User: What chemical problem does this site on a bacterial DUF3768 domain-containing protein pose for an antibody Fv?

Reply: An acidic loop with an exposed tyrosine lies beside strands bearing aromatic rings and lysines, so a binder has to cover greasy surfaces while finding partners for both kinds of charge. All structures and binding outcomes here are computed, not measured.

User: Here are the sequences, numbered sequentially along each chain, with HC for heavy and LC for light.

Target: MNTEEITKIAALNDEYRRGTRFTVTRGVQEVIDFLGLIQAVRDYANFNEDNDPYGEHAFGKLDWYEETIYWKIDYYDQMLETWHSPLSPDCHRVLTIMLAEEY

Starting Fv: VH: EVQLVESGGGLVQPGGSLRLSCAASGFTDKYVFMHWVRQAPGKGLEWVARIFPVNGRKRYADSVKGRFTISADTSKNTAYLQMNSLRAEDTAVYYCSRGSRELGYAMAVWGQGTLVTVSS VL: DIQMTQSPSSLSASVGDRVTITCRASQDVIFFLAWYQQKPGKAPKLLIYSIKSLQSGVPSRFSGSRSGTDFTLTISSLQPEDFATYYCQQLNRAPLTFGQGTKVEIK

The two are predicted to dock like this:
């Protein structure tokens, strides 16, 4: 994989995160201003070499009132059984938003 | 099956240099970090350096920064550690290891280790 | 730098015992915490990645958990092959620091 491919993965992940598909945990459903949190995840841009060492834009952490929130994008095959390439047109992405204590 | 084989260890005087090699076999996975991890006799594990071969990004432990250089030759599936200005405290078994994003960057594949002894 | 502090430094246990090893991170490591087993003269072996995920081929008696920045490796029923040294490692931010290790010995 080259630098161009890493940049493309990050763009696909940013596009996916800004879309309408996501999974939330029970704790996230009960946070203050749930819809605002979802928008904060969509707008997330705090990537750097320390917290995003691959440069894929696939993980993040944010503080939301008294909660610490994690989000992640996982890559699966269409059967949701195994890891799949994030550049494949057959990759099934799953965005999960959760409280830190729920992980 | 992925295997890593280190070579290049040996006895060297303080101030000397050595180059370690880590040859990878059995894979062409693009989502890997290559690492060097060392262990002094009777001591714990110490992370030394990491390279992401795709873009050449490198990180070092403070104890080796400026003296050691990690590199990779993707055409040979080999990572290297150039060790200069060696000190007695660099004496250790040096492991190479491979981390992957799908395993949370965790080091699932390790070589057998190569001993570096820095002594007069 | 993120320091990883393991406790205890060593412990003695019998076959069949429940063993708990704790690792504390000085800063948040998000998902990026791994556990390794090492036997004398051998390379480390990955047991658990991403705090709680079991590596392929590792017995189900091993498990991982977290409470804040405290991480726990548990062996539910210690077996003879589990006498080894265990290390945690954070993989969130370089330097990718290990804990100092915990030696599990036969009682």
């Amino acid at each position: 994989m080259n630098t161009e491919e890493i940049t493309k993965i990050a763009a696909l992940n940013d596009e996916y995160r800004r879309g309408t598909r996501f999974t939330v945990t029970r704790g996230v459903q009960e946070v203050i201003d749930f819809l605002g949190l979802i928008q904060a995840v969509r707008d997330y841009a705090n990537f750097n070499e320390d917290n995003d060492p691959y440069g894929e834009h696939a993980f993040g952490k944010l503080d939301w009132y008294e909660e610490t929130i994690y989000w992640k994008i996982d890559y699966y095959d269409q059967m949701l059984e195994t890891w799949h390439s994030p550049l494949s047109p057959d990759c099934h992405r799953v965005l999960t938003i959760m409280l830190a204590e729920e992980y | 099956e992925v295997q890593l084989v280190e070579s290049g260890g040996g006895l060297v005087q303080p101030g000397g240099s050595l180059r370690l090699s880590c040859a990878a076999s059995g894979f062409t996975d693009k989502y890997v970090f290559m690492h060097w991890v060392r262990q002094a006799p009777g001591k714990g594990l110490e992370w030394v350096a990491r390279i992401f071969p795709v873009n050449g990004r490198k990180r070092y432990a403070d104890s080796v920064k400026g003296r050691f250089t990690i590199s990779a030759d993707t055409s040979k599936n080999t990572a290297y550690l150039q060790m200069n200005s060696l000190r007695a405290e660099d004496t250790a078994v040096y492991y190479c290891s491979r981390g992957s994003r799908e395993l949370g960057y965790a080091m699932a594949v390790w070589g057998q280790g190569t001993l570096v002894t820095v002594s007069s | 730098d993120i320091q990883m502090t393991q406790s205890p430094s060593s412990l003695s246990a019998s076959v069949g015992d429940r063993v708990t090893i704790t690792c504390r991170a000085s800063q948040d490591v998000i998902f990026f915490l791994a556990w390794y087993q090492q036997k004398p003269g051998k390379a480390p072996k990955l047991l658990i990645y991403s705090i709680k995920s079991l590596q392929s081929g590792v017995p189900s008696r091993f498990s991982g958990s977290r409470s804040g920045t405290d991480f726990t490796l548990t062996i539910s029923s210690l077996q003879p092959e589990d006498f080894a040294t265990y290390y945690c490692q954070q993989l969130n931010r370089a330097p990718l620091t290990f804990g100092q290790g915990t030696k599990v010995e036969i009682k």

Each variant builds on the parent sequence, the best so far. In CDR-L2, the backbone of LC Ser50 hydrogen-bonds to target Tyr103. What does the swap S50I do?

Reply: It scores far below the parent sequence, with no reliable binding pose. A bulky, branched side chain may crowd that backbone contact.

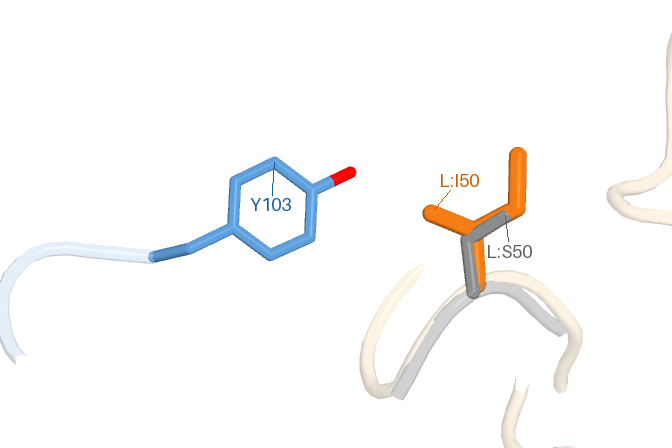
LC S50I beside target Tyr103, with the old side chain gray, the new one orange and the target blue. The close-ups each come from a single predicted structure, whose polar contacts are dashed; the text counts only contacts that most of the models share.

User: HC Phe52 in CDR-H2 rests against target Ile6 and Tyr54, and LC Ile30 in CDR-L1 against target Lys61 and Tyr70. What about HC F52A with LC I30R?

Reply: This variant scores above the parent sequence and replaces it. LC Arg30 keeps isoleucine's contacts and adds a hydrogen bond to the target's Asn51 backbone. HC Ala52 only grazes target Tyr54, which HC Val54 now contacts and HC Arg101 releases. The added bond plausibly helps, but neither swap can take sole credit.

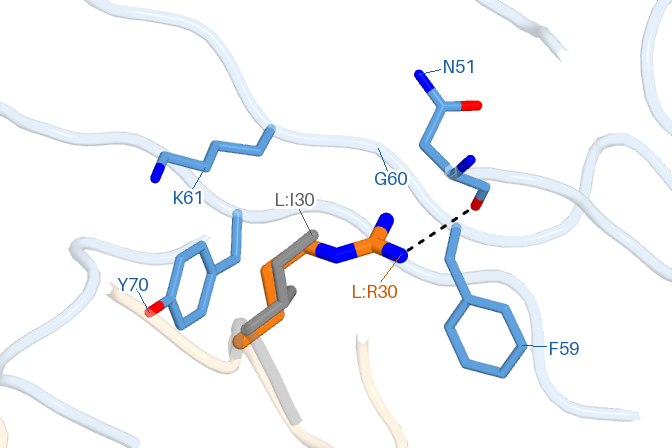
LC I30R with target Asn51, Lys61 and Tyr70.

User: HC Phe33 in CDR-H1 covers target Pro53 and Tyr54, while LC Phe31 lies among target Phe59, Tyr70, Trp71, Lys72, Met98 and Tyr103. How does HC F33L with LC F31I fare?

Reply: It scores far below the parent sequence and finds no convincing pose. Branched chains probably cover these surfaces less well than flat rings, though either swap could be responsible.

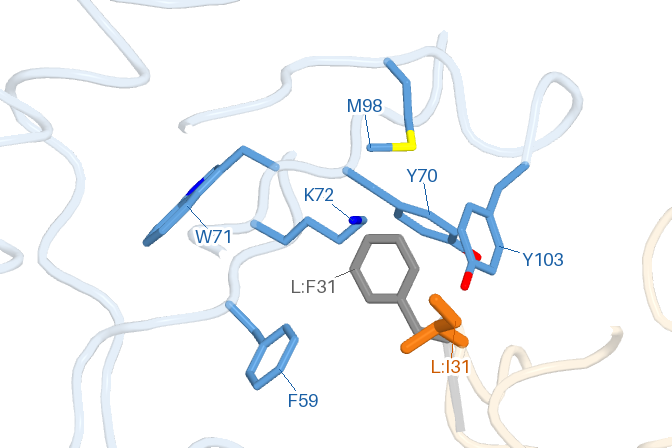
LC F31I overlaid on the parent pose, near target Tyr70, Trp71 and Tyr103.

User: And HC F33W with HC V54Y? That valine touches target Met1, Asn2, Ile6 and Tyr54.

Reply: The pair scores about level with the parent sequence, which stays. HC Trp33 keeps target Tyr54 but loses Pro53. The new HC tyrosine gives up target Asn2 and hydrogen-bonds to the target's Tyr54 backbone. Gains and losses may cancel.

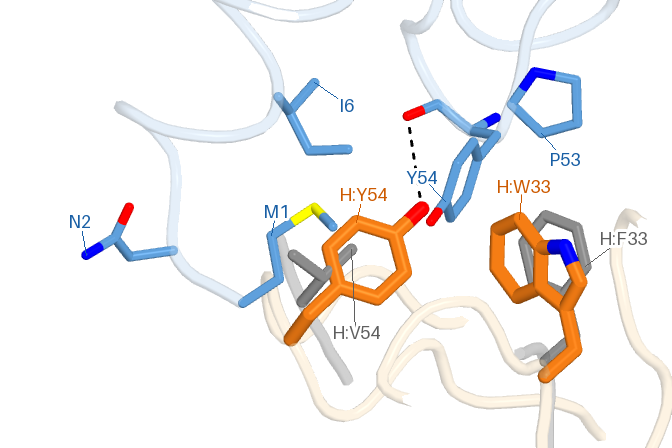
HC V54Y and F33W with target Ile6, Pro53 and Tyr54.

User: HC Lys30 in CDR-H1 leans on target Met1. What if HC K30I joins LC F31V, at the phenylalanine among the target's aromatics?

Reply: The variant scores far below the parent sequence, without a dependable pose. Losing the LC Phe31 ring is again a suspect, but its effect is not separated from the HC swap.

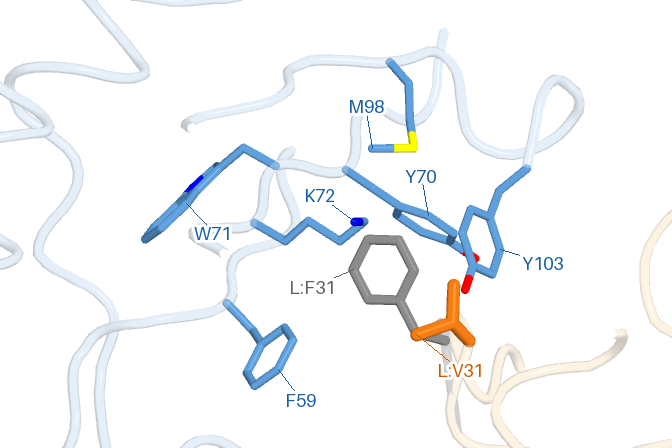
LC F31V overlaid on the parent pose, near target Phe59, Tyr70 and Tyr103.

User: LC Arg30 reaches target Asn51, Lys61 and Tyr70, and LC Asn92 in CDR-L3 brushes target Asp50. How about LC R30K with N92S?

Reply: Together they score far below the parent sequence, and the pose is uncertain. Lysine keeps the charge but lacks arginine's flat guanidinium group, which may be needed to reach the target backbone.

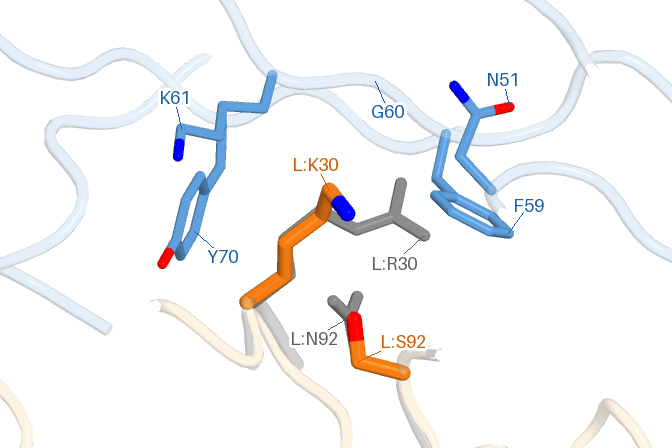
LC R30K and N92S, with target Asn51, Lys61 and Tyr70.

User: Suppose LC R30K is paired with LC R93K, whose arginine lies against target Asp50.

Reply: That also scores far below the parent sequence, with no settled pose. The shared R30K suggests charge alone is insufficient there, although neither variant isolates it.

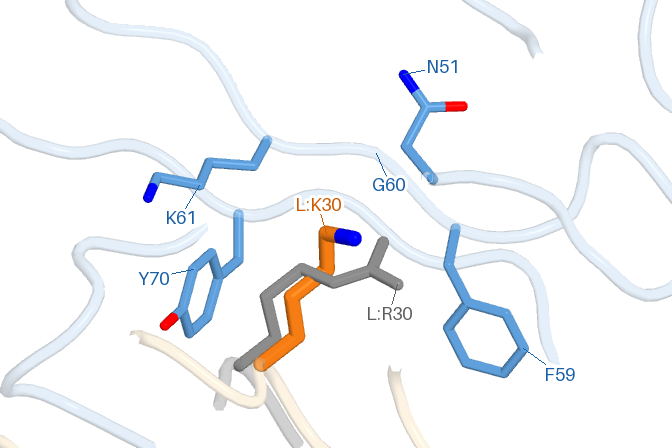
LC R30K with target Asn51, Lys61 and Tyr70.

User: LC Phe32 in CDR-L1 meets target Phe59. What does F32L do?

Reply: Alone, it scores far below the parent sequence and leaves no trustworthy pose. Leucine is still hydrophobic, so the ring's shape probably matters against that target phenylalanine.

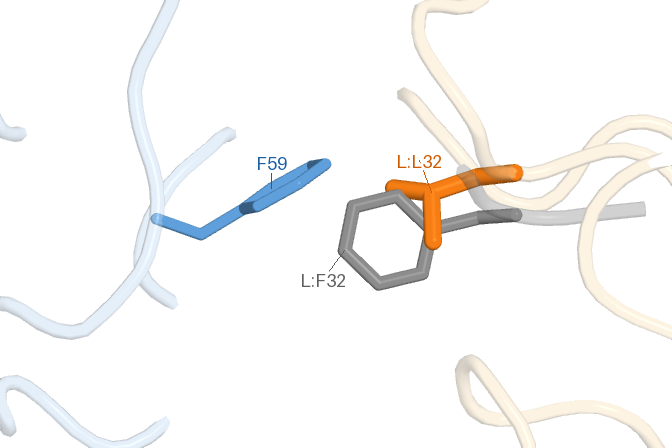
LC F32L beside target Phe59.

User: HC Asn55 in CDR-H2 skims target Thr3, Pro53 and Tyr54. What about HC N55S with LC S50P, at the serine bonded to target Tyr103?

Reply: The combination scores far below the parent sequence, lacking a clear pose. Proline restricts the backbone and removes its NH, which could disrupt that bond. The HC swap may also contribute.

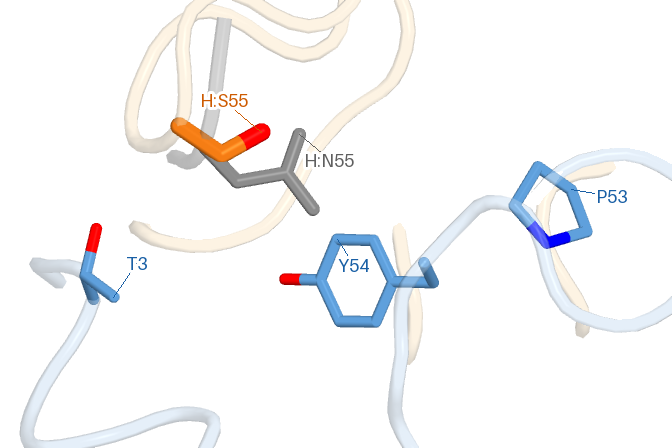
HC N55S overlaid on the parent pose, near target Thr3, Pro53 and Tyr54.

User: HC Arg50 touches target Pro53. HC Arg101 in CDR-H3 forms a salt bridge with target Glu56, contacts Phe59 and Tyr75, and bonds to the Ile73 backbone. How do HC R50I and R101T fare?

Reply: They score far below the parent sequence, and no firm pose emerges. Threonine cannot supply that salt bridge or reach, a likely cost, though both swaps remove positive charge near the acidic loop.

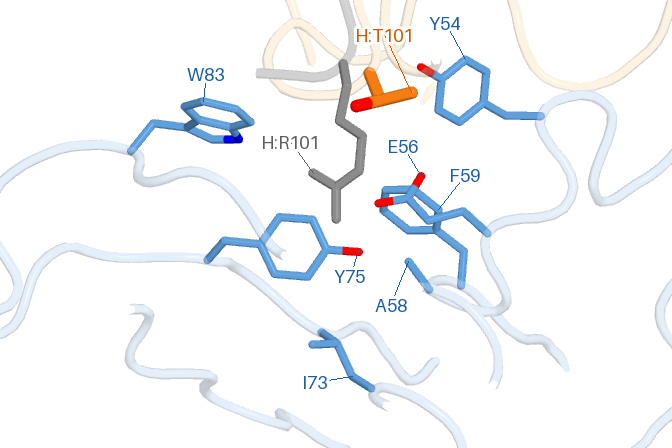
HC R101T overlaid on the parent pose, near target Glu56, Ile73 and Tyr75.

User: What about HC N55K, at the asparagine skimming target Thr3, Pro53 and Tyr54?

Reply: This variant scores far below the parent sequence, with its pose unresolved. Such light contacts do not explain the size of the drop.

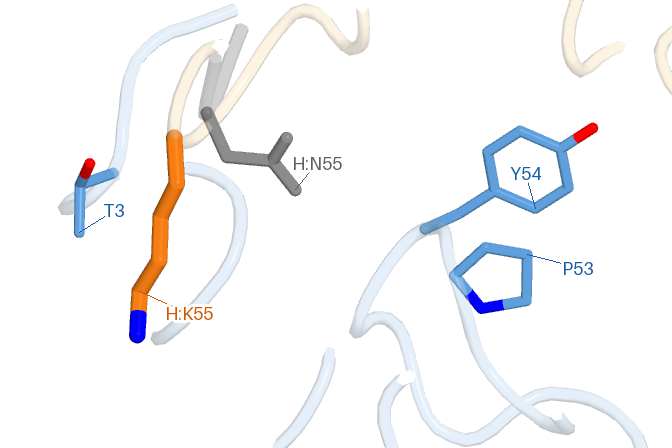
HC N55K with target Thr3, Pro53 and Tyr54.

User: HC Tyr31 in CDR-H1 spans target Met1, Ile9, Tyr54, Trp83 and Pro86. What happens with HC Y31I plus LC R30I, at the arginine bonded to target Asn51?

Reply: It scores below the parent sequence. HC Ile31 keeps target Met1 and Tyr54 and gains Glu56, but loses the rest. LC Ile30 retains target Lys61 and Tyr70 without the Asn51 bond. Either loss could account for the decline.

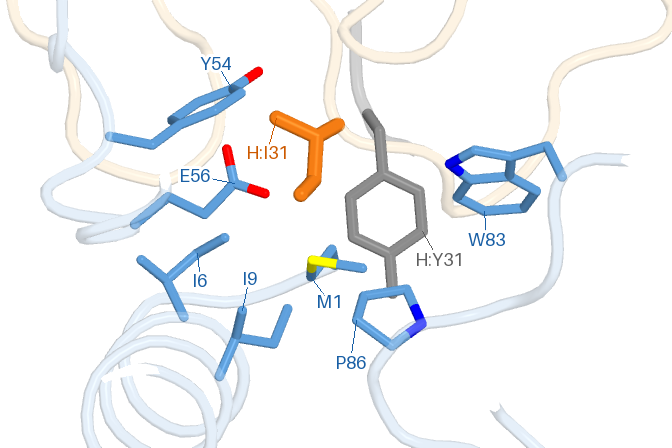
HC Y31I with target Met1, Ile9, Tyr54, Trp83 and Pro86.

User: And LC R30L alone, at that same arginine?

Reply: Leucine scores far below the parent sequence and yields no reliable pose. Its side chain cannot bond to target Asn51, but neither can isoleucine's, and the contacts do not explain why isoleucine holds a pose.

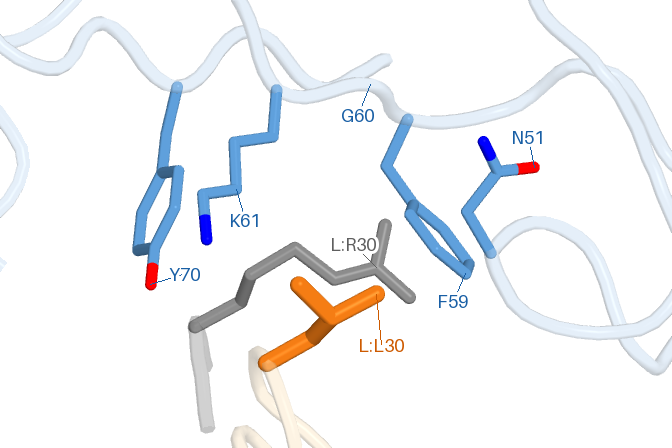
LC R30L with target Asn51, Lys61 and Tyr70.

User: LC Asp28 forms a salt bridge with target Lys61 and hydrogen-bonds to Tyr70, while LC Ile51 touches target Tyr103. What about LC D28K with I51L?

Reply: The pair scores far below the parent sequence, with no convincing pose. Lysine facing lysine probably turns attraction into repulsion, though I51L may share the cost.

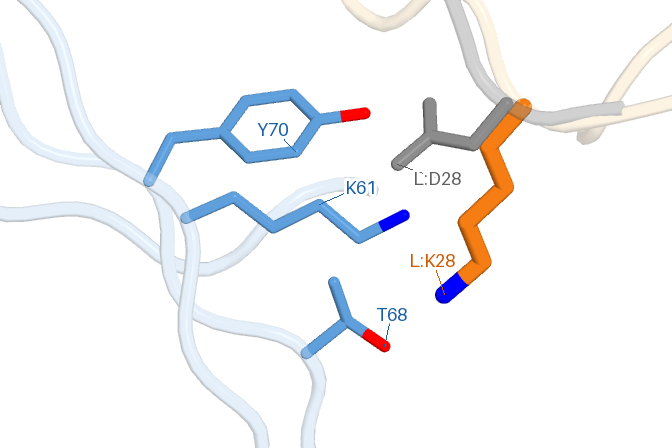
LC D28K overlaid on the parent pose, near target Lys61, Thr68 and Tyr70.

User: How does HC K30S fare, at the lysine leaning on target Met1?

Reply: It scores far above the parent sequence and takes its place. HC Ser30 keeps target Met1, and its backbone now hydrogen-bonds to target Tyr54. Since the bond comes from the main chain, the small side chain may help by letting CDR-H1 settle closer.

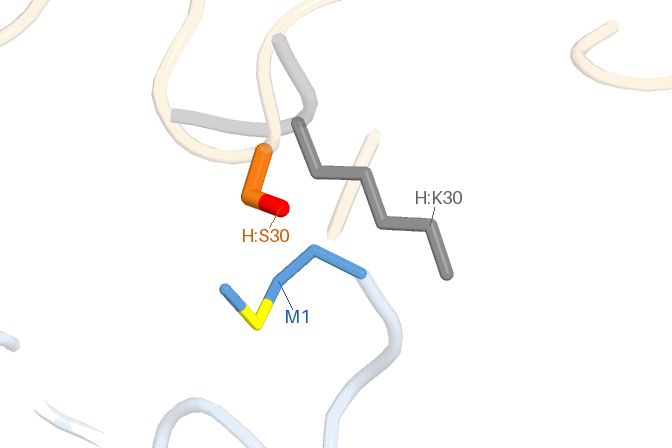
HC K30S beside target Met1.

User: LC Arg30 still contacts target Asn51, Lys61 and Tyr70. What does R30F do?

Reply: The variant scores far below the new parent sequence. The ring touches target Phe59, Gly60, Lys61 and Tyr70, but the Asn51 bond disappears. HC Asn55 and Arg57 also lose backbone bonds to target Pro53 and Asp52, respectively. Extra packing apparently cannot replace this grip on the loop.

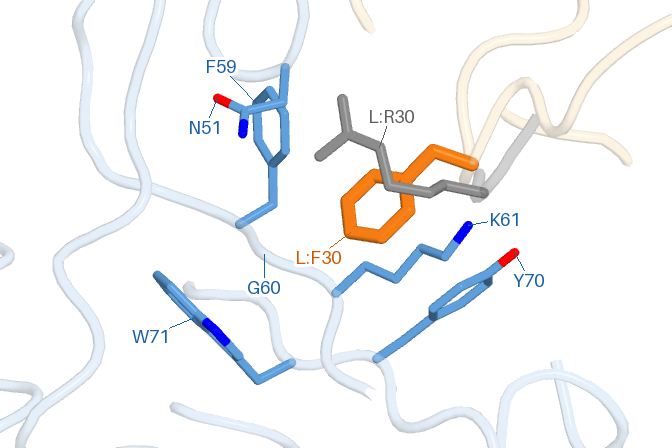
LC R30F with target Asn51, Phe59, Gly60, Lys61 and Tyr70.

User: HC Arg57 in CDR-H2 forms a salt bridge with target Glu49 and bonds to the Asp52 and Pro53 backbone. What about HC R57K with LC R30Q, at the arginine bonded to target Asn51?

Reply: These swaps score far below the parent sequence. HC Lys57 makes no lasting target contact, and LC Gln30 merely rests against target Asn51. Both seem to lack arginine's combination of reach and hydrogen bonding, though their effects are not separated.

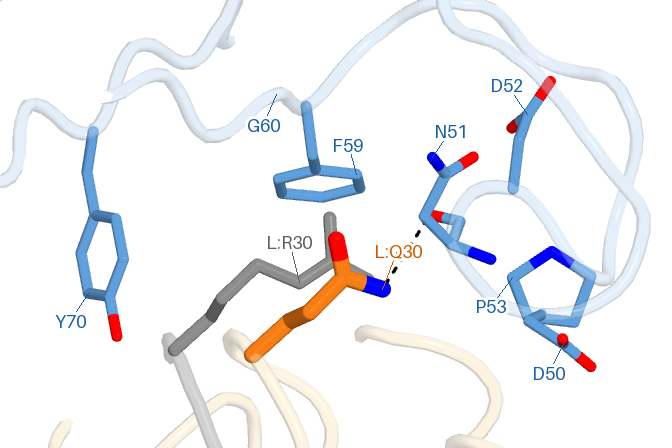
LC R30Q with target Asn51, Asp52, Pro53 and Tyr70.

User: Which design is best overall?

Reply: The one carrying HC K30S, HC F52A and LC I30R. It scores far above the start, with a confidently predicted interface.

Its sequence is: VH: EVQLVESGGGLVQPGGSLRLSCAASGFTDSYVFMHWVRQAPGKGLEWVARIAPVNGRKRYADSVKGRFTISADTSKNTAYLQMNSLRAEDTAVYYCSRGSRELGYAMAVWGQGTLVTVSS VL: DIQMTQSPSSLSASVGDRVTITCRASQDVRFFLAWYQQKPGKAPKLLIYSIKSLQSGVPSRFSGSRSGTDFTLTISSLQPEDFATYYCQQLNRAPLTFGQGTKVEIK

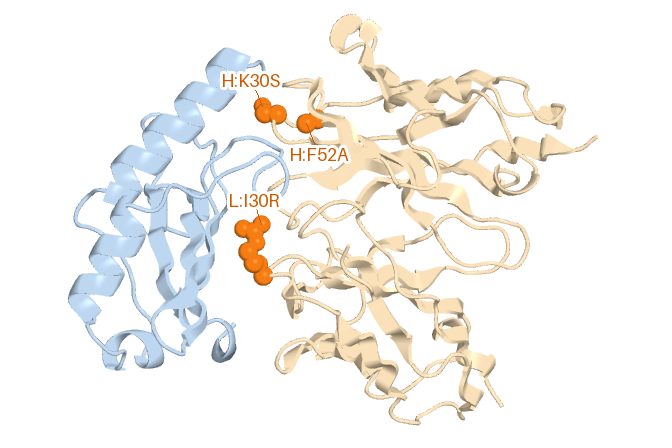
The final complex, with the target pale blue, the binder pale orange and side chains that differ from the start as orange spheres.

User: What does this target want from a binder?

Reply: The predictions favor arginines along its acidic loop: LC Arg30 at the target's Asn51 backbone, HC Arg57 and Arg59 at target Glu49, and HC Arg101 at target Glu56. Around target Tyr54, they favor a small serine at HC position 30, with Asn55 and the rings of Tyr31 and Phe33 retained. On the strands, they favor LC Phe31 and Phe32 against the target's aromatics and LC Asp28 opposite target Lys61, with LC Ser50 kept beside target Tyr103.

Support is firmest where swaps stand alone, at HC positions 30 and 55 and LC positions 30, 32 and 50. The rest comes from paired swaps or modelled contacts. The predictions argue against trading rings for branched chains, treating lysine as a substitute for arginine, placing bulk at LC position 50 or lysine at HC position 55, and giving up bonds to the loop's backbone for more hydrophobic contact.